A protein surface made of a strand and a helix poses two chemical problems at once. The edge of the strand offers backbone groups that need hydrogen-bond partners in precise register, while the helix presents nonpolar side chains to be covered and charged ones to be accommodated. Such a site occurs on the endodeoxyribonuclease RusA from Caldicellulosiruptor, approached here with a 68-residue minibinder. All structures and outcomes are computed, so statements about binding describe the quality of a predicted interface and rest on no experiment.

Target sequence, possibly one domain of the protein: MAYFKIEIQTKPVPKARPRLGANGRMYTPKETREFEELIGWTTRSVVRKPIEKPVKVNIDVYSKTRADFDNIAKAILDGLSGVAFIDDRQVVDLRIRKLTPVNCEKIVISIREARSVLKCKTSD

Starting binder: SEEEEFILKVLKSFIKIAKKAREKEDGEITFSQEQVEALKEIFKLAKSDEYSEEIKKLIKEILKFLFQ

Backbone model:
């Protein structure tokens, strides 16, 4: 049964909406892409191939950031897609918490195969 | 070049960390602030025109090692 845990000592970056103009425009798609790439590459260090079964994902975000927490979660999950699992529809149990950092901002991600998604009659 | 040597040193360090994590039965790894900043610098260099092909090859080697 697969189980992975990754601690990445970095500040979270929320998922940004693309705002691409020809010239000087306030946007952060580059920062979002770089953060998602960081999540993906660090995850590849412990994940040999994407899990194809349903998964349980726990994410602890140690930060005092004022960024919208669901956008942070979206960026992390997008960074994991195609790396830890094929598609975010495989995530059947998700817990994400924002915590006060002690020494540094960090993101702790643990992923495991879900044992059972749904309880059925005992015959199947 | 010195820049290429720095990139190679950081990538080799990253591969070494990844190898240790894969050898552990629990699959746990920590990336320190310094390692994260080094990775960010490598990604910036990977997107530059000066080193794009060699850096892409190194990234492929990391993927091959980690992903099989």
């Amino acid at each position: 049964m697969a189980y992975f845990k990754i601690e990445i000592q970095t500040k979270p970056v929320p998922k940004a909406r693309p705002r691409l103009g020809a010239n000087g425009r306030m946007y952060t798609p580059k920062e979002t892409r770089e953060f998602e790439e960081l999540i993906g590459w660090t995850t590849r260090s412990v994940v040999r191939k994407p899990i194809e079964k349903p998964v349980k994902v726990n994410i602890d975000v140690y930060s005092k950031t004022r960024a919208d927490f669901d956008n942070i979660a979206k960026a992390i999950l997008d960074g994991l897609s195609g790396v830890a699992f094929i598609d975010d529809r495989q995530v059947v149990d998700l817990r994400i918490r924002k915590l006060t950092p002690v020494n540094c901002e960090k993101i702790v991600i643990s992923i495991r195969e879900a044992r059972s998604v749904l309880k059925c009659k005992t015959s199947d | 070049s010195e820049e290429e040597e720095f990139i190679l040193k950081v990538l080799k360090s990253f591969i070494k960390i990844a190898k240790k994590a894969r050898e552990k039965e629990d699959g746990e790894i920590t990336f320190s602030q310094e390692q994260v900043e080094a990775l960010k610098e490598i990604f910036k260099l990977a997107k530059s025109d000066e080193y794009s092909e060699e850096i892409k090859k190194l990234i492929k080697e990391i993927l091959k090692f980690l992903f099989q």

The binder has three helices and a short strand. Its residues 27 to 31 pair with the target backbone at Lys5, Glu7 and Gln9, while its second and third helices lie against the target helix spanning Glu37 to Val46. Each variant is made from the best design so far, called the parent, and compared with it.

I29M, in the binder's strand, is predicted to improve binding. Methionine keeps the backbone hydrogen bonds to target Lys5 and Glu7 but gives up isoleucine's packing against target Ile6 and Val46. The contacts therefore do not explain the gain, although an unbranched side chain may fit more easily. This variant becomes the parent.

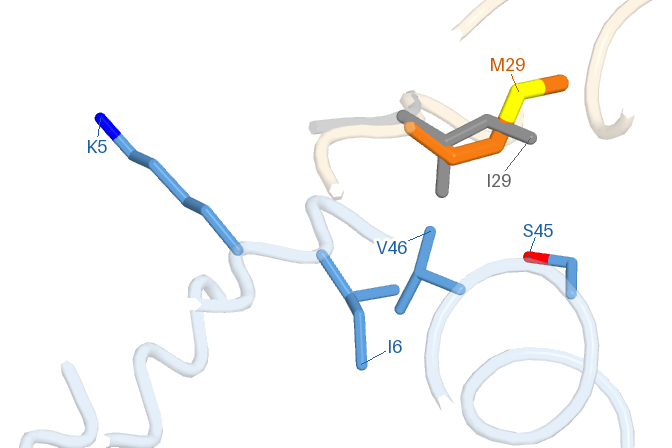
I29M beside target Lys5, Ile6, Ser45 and Val46, with the old side chain gray, the new one orange and target residues blue. Each close-up shows one of several predicted models, with close polar atoms joined by dashes; a bond that most other predictions lack is treated as absent in the text.

L63G, in the third helix, is predicted to impair binding. Leucine rests against target Trp41, whereas the glycine variant cannot be placed reliably on the target. Glycine removes the nonpolar side chain and favors helices poorly, so both the contact and the binder's fold may suffer. Leu63 stays.

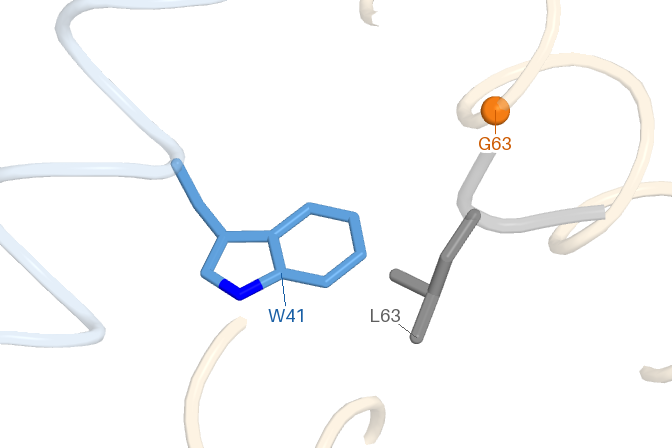
L63G beside target Trp41.

Combining E28R in the strand with F67Y in the third helix is also predicted to impair binding. In the parent, Glu28 lies against target Lys5, and Phe67 against target Trp41, Arg44 and Ser45. The variant has no dependable docked structure and is dropped. Arginine could repel Lys5, but the effects of the two substitutions cannot be separated.

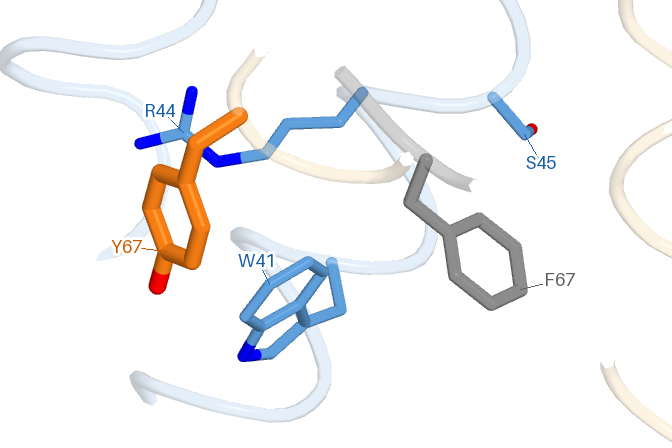
F67Y near target Trp41, Arg44 and Ser45, with the variant laid onto the parent's pose.

K47E, in the second helix, is predicted to impair binding severely. Lysine forms a salt bridge with target Glu37, and after the charge reversal the binder's position becomes uncertain. The likely cause is that an attraction has turned into repulsion between carboxylates. The parent keeps its lysine.

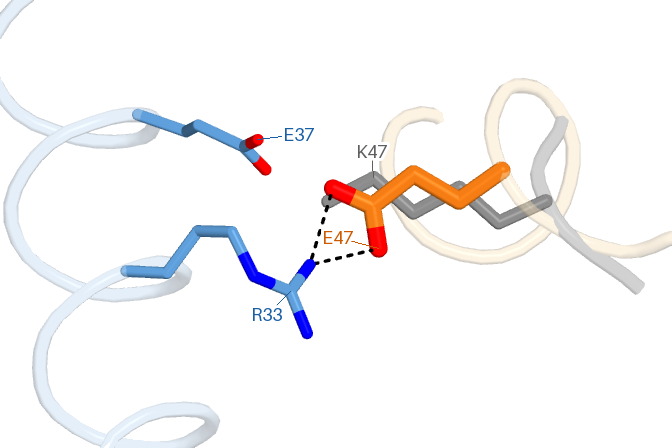
K47E near target Arg33 and Glu37.

Together, E28T in the strand and F43R in the second helix are predicted to impair binding. Thr28 touches target Ile6 as well as Lys5. Phe43 packs against target Glu37, Leu38 and Trp41; arginine retains the Trp41 contact and forms a salt bridge with Glu37. Elsewhere, binder Gln68 gains a hydrogen bond to target Arg48, but the binder loses the Gly27 backbone bond to Lys5, the Lys47 salt bridge and the Leu63 contact with Trp41. These losses may outweigh the gains, and the pair is set aside.

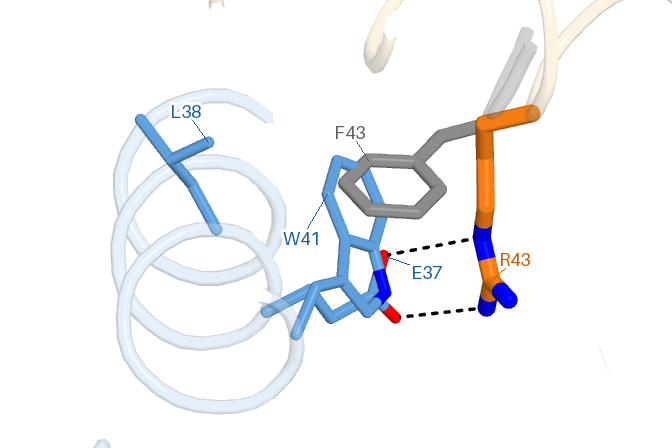
F43R among target Glu37, Leu38 and Trp41.

When G27P, in the loop before the strand, accompanies F43R, the variant is predicted to improve binding. Arg43 again takes over target Glu37 from binder Lys47, and the Leu63 contact again disappears. This time the backbone bond to target Lys5 survives, and the proline ring adds packing against target Phe4 and Val46. Binder Arg22, Asp26 and Phe65 also settle against target Arg48, Tyr3 and Ser45, respectively. Proline may stiffen the entry to the strand, though the result belongs to the pair. Both substitutions are carried forward.

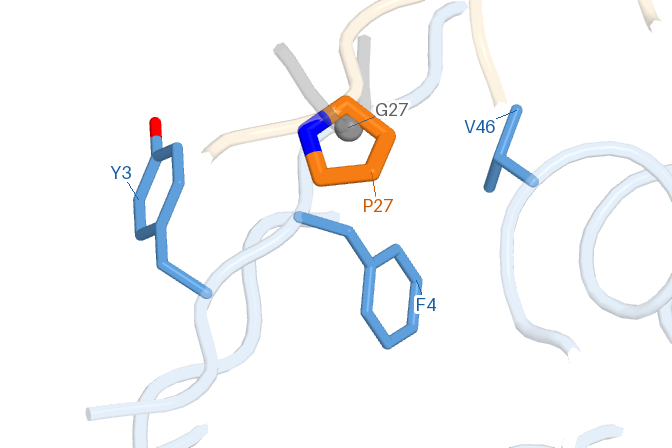
G27P near target Tyr3, Phe4 and Val46.

F14W and R22K in the first helix, made with E28L in the strand, are predicted to impair binding greatly. In the parent, Phe14 only grazes target Ser45, Glu28 lies against target Lys5, and Arg22 hydrogen-bonds to the backbone of target Arg44 and Ser45 while packing against Val46 and Arg48. No reliable complex emerges for the variant. Lysine may be unable to reproduce the bonds of a guanidinium group, but any of the substitutions could be responsible, and none is kept.

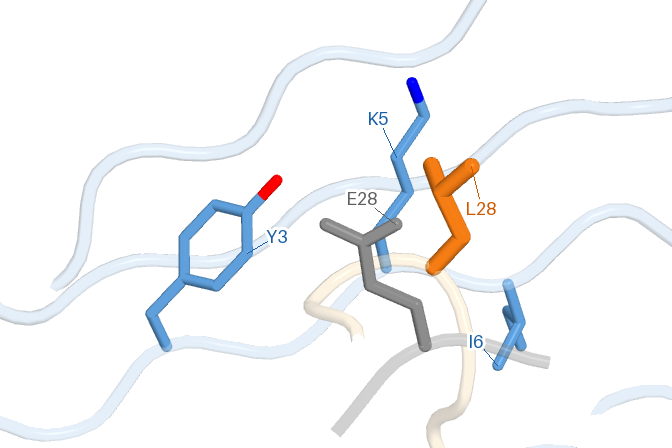
E28L near target Tyr3, Lys5 and Ile6, with the variant laid onto the parent's pose.

L66V, in the third helix, is predicted to impair binding sharply. Leu66 packs against target Trp41, and its backbone hydrogen-bonds to target Arg44. With valine, the docking is no longer well defined. A shorter side chain, branched next to the backbone, probably reaches the indole less well and suits the helix less. Leucine remains.

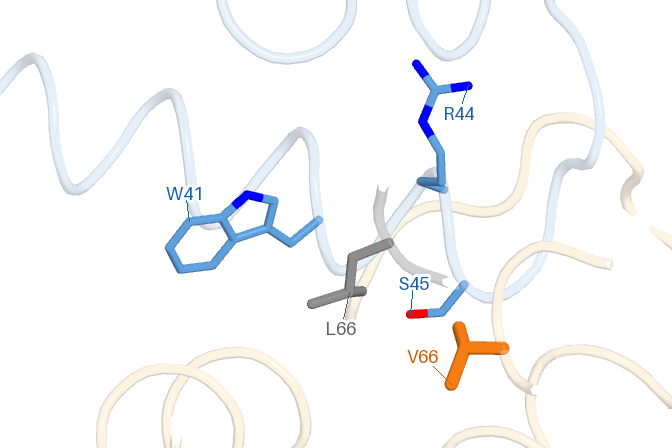
L66V near target Trp41, Arg44 and Ser45, with the variant laid onto the parent's pose.

V36M, in the second helix, is likewise predicted to impair binding by a wide margin. Valine sits against target Leu38, while methionine leaves the binder without a trustworthy placement. Both are nonpolar, which suggests that space here is too limited for the longer chain. The substitution is discarded.

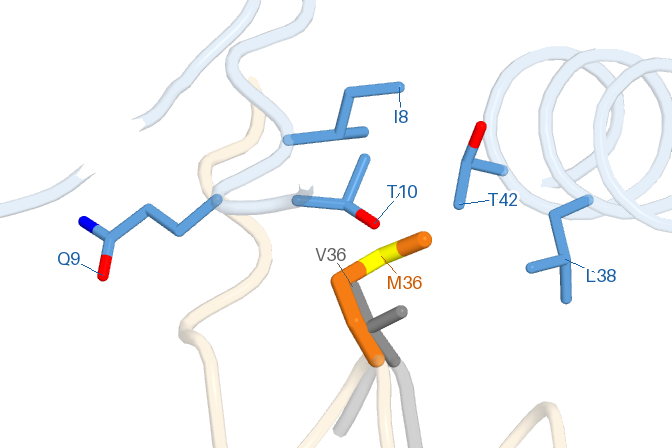
V36M among target Ile8, Gln9, Thr10, Leu38 and Thr42.

F14E, in the first helix, is predicted to impair binding heavily. The variant has no convincing bound arrangement, a result that phenylalanine's faint contact with target Ser45 hardly explains. The ring may support the binder's own core, where a carboxylate would be costly to bury. Phe14 is retained.

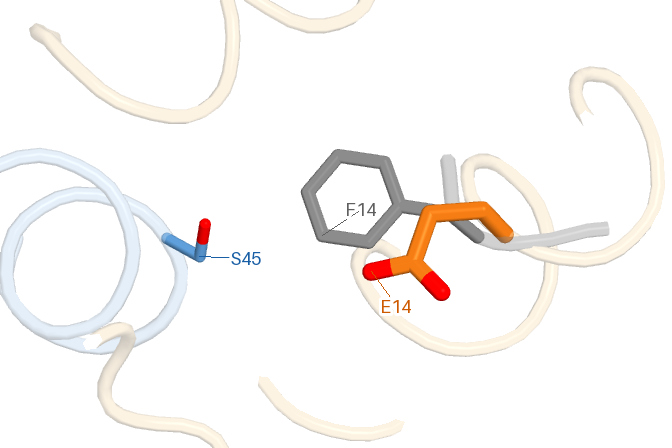
F14E near target Ser45, with the variant laid onto the parent's pose.

For P27N, the change in the loop is predicted to impair binding strongly. Asparagine keeps the backbone bond to target Lys5, touches target Tyr3 and hydrogen-bonds to its backbone, but forfeits proline's packing against Phe4 and Val46. Although binder Leu39 gains contact with target Trp41, Arg22 loses its bond to target Arg44, Asp26 leaves target Tyr3, and Phe31 leaves target Ile8. An added hydrogen bond seems a poor substitute for a rigid nonpolar ring, and proline stays.

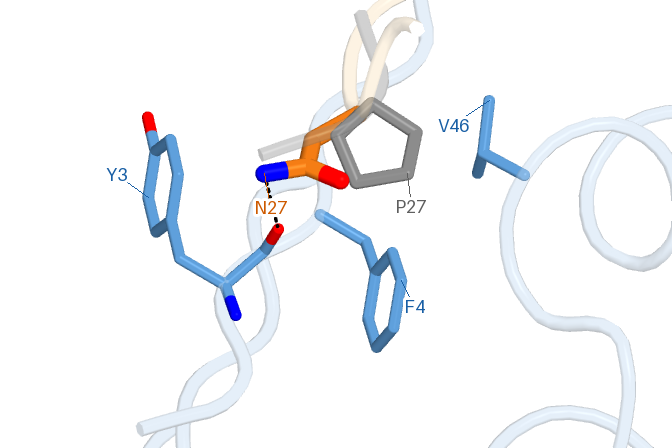
P27N near target Tyr3, Phe4 and Val46.

F67M, near the end of the third helix, is predicted to improve binding. Phenylalanine packs against target Trp41, whereas methionine makes no persistent contact with the target, so the contacts leave this gain unexplained. The variant becomes the new parent.

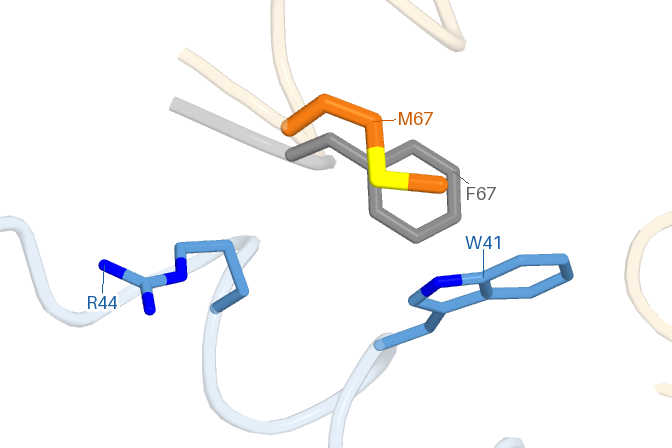
F67M near target Trp41 and Arg44.

E28Y and F31Y in the strand, with L39I in the second helix, are predicted to impair binding substantially. Position 28 still meets target Lys5, and position 39 still meets target Leu38 and Trp41. Tyr31 preserves the strand pairing and the packing against target Ile6, Ile8 and Thr42, while adding hydrogen bonds to the Thr42 backbone and to Ser45. Burying a hydroxyl may cost more than these bonds return, but the contacts identify no clear culprit. The parent is unchanged.

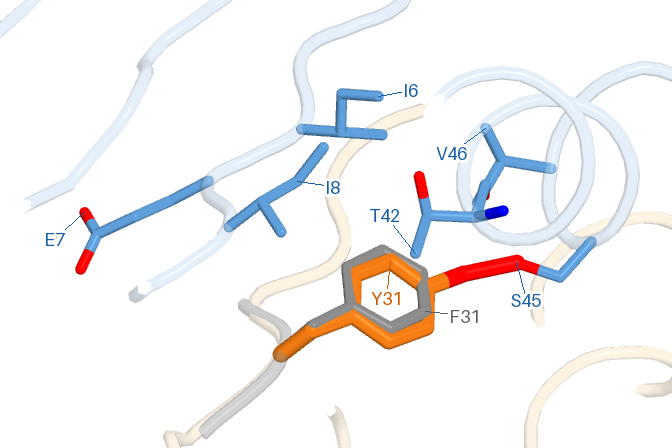
F31Y among target Ile6, Glu7, Ile8, Thr42, Ser45 and Val46.

E28T in the strand, I42L in the second helix and M67Y in the third are together predicted to improve binding. Thr28 maintains the contact with target Lys5, and Leu42 the contact with target Trp41. Unlike methionine, Tyr67 engages the target, packing against Trp41 and Arg44 and hydrogen-bonding to Trp41. This is the most visible change, although threonine's preference for strands and leucine's for helices may also contribute. All are carried forward. Thr28 and Tyr67 each appeared in an earlier rejected variant, showing that a combination's outcome need not apply to its parts.

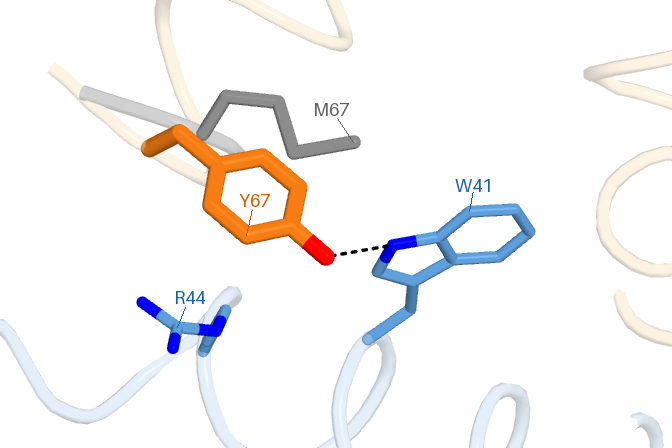
M67Y beside target Trp41 and Arg44.

D26E in the loop, Q33E in the second helix and L58V in the third are predicted to impair binding. Position 26 still packs against target Tyr3, position 33 keeps its packing and backbone bond with target Gln9, and position 58 remains without steady target contact. The contacts offer no explanation; added negative charge or poorer packing within the binder might matter. The variant is not adopted.

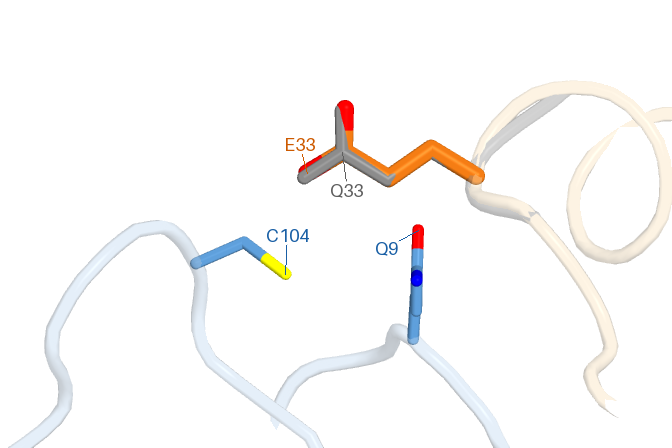
Q33E near target Gln9 and Cys104.

The loop substitutions E25Q and D26W are predicted to impair binding considerably. Position 25 moves from the fringe of target Tyr3 to Arg48, while Trp26 abandons aspartate's contact with Tyr3 and merely brushes target Val46. Binder Tyr67 gains a hydrogen bond to target Glu37, but Phe14, Arg22 and Pro27 lose their packing against target Ser45, Val46 and Phe4, respectively. The loop appears to have shifted out of its seat, and the parent stands.

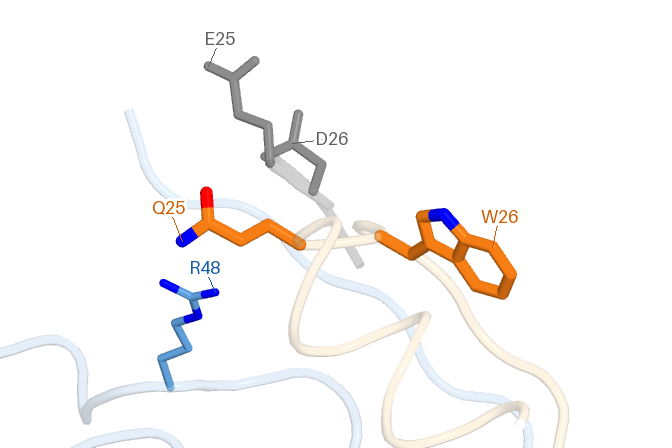
D26W and E25Q with target Arg48, the parent binder laid onto the new pose.

The best design overall is the parent established by E28T, I42L and M67Y. Relative to the start it carries G27P, E28T, I29M, I42L, F43R and F67Y, and it is predicted to bind far better, through a confidently modelled interface.

Final binder: SEEEEFILKVLKSFIKIAKKAREKEDPTMTFSQEQVEALKELRKLAKSDEYSEEIKKLIKEILKFLYQ

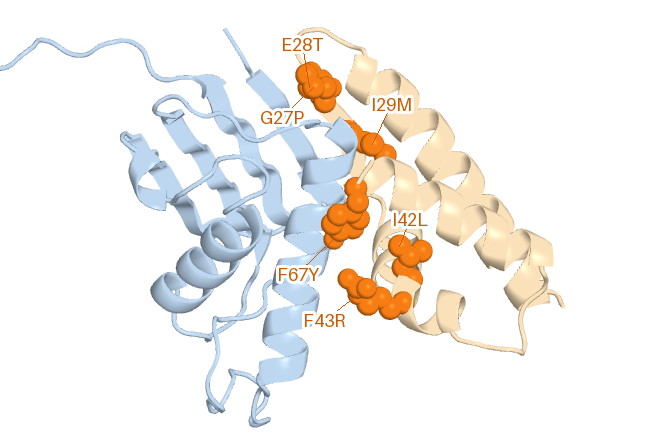
The final complex, with the target pale blue, the binder pale orange and side chains that differ from the start as orange spheres.

For this target, the predictions favor a binder strand paired with the backbone of target Lys5, Glu7 and Gln9, entered through Pro27 against target Phe4 and Val46. The strand carries methionine at 29 and phenylalanine at 31, the latter covering target Ile6, Ile8, Thr42 and Ser45. On the target helix, Leu38 is best met by a compact valine at binder position 36 alongside Leu39, and Trp41 by binder Leu42, Leu66 and Tyr67. Target Glu37 calls for a positive partner, finally supplied by binder Arg43, while binder Arg22 bonds to the backbone of target Arg44.

The predictions disfavor acidic side chains at binder positions 14 and 47, asparagine at 27, a longer chain at 36, glycine at 63 and valine at 66. Tyrosine at 31 and tryptophan at 26 are suspect, though tested only in combinations. Added hydrogen bonds do not guarantee better predicted binding, particularly when existing packing is lost.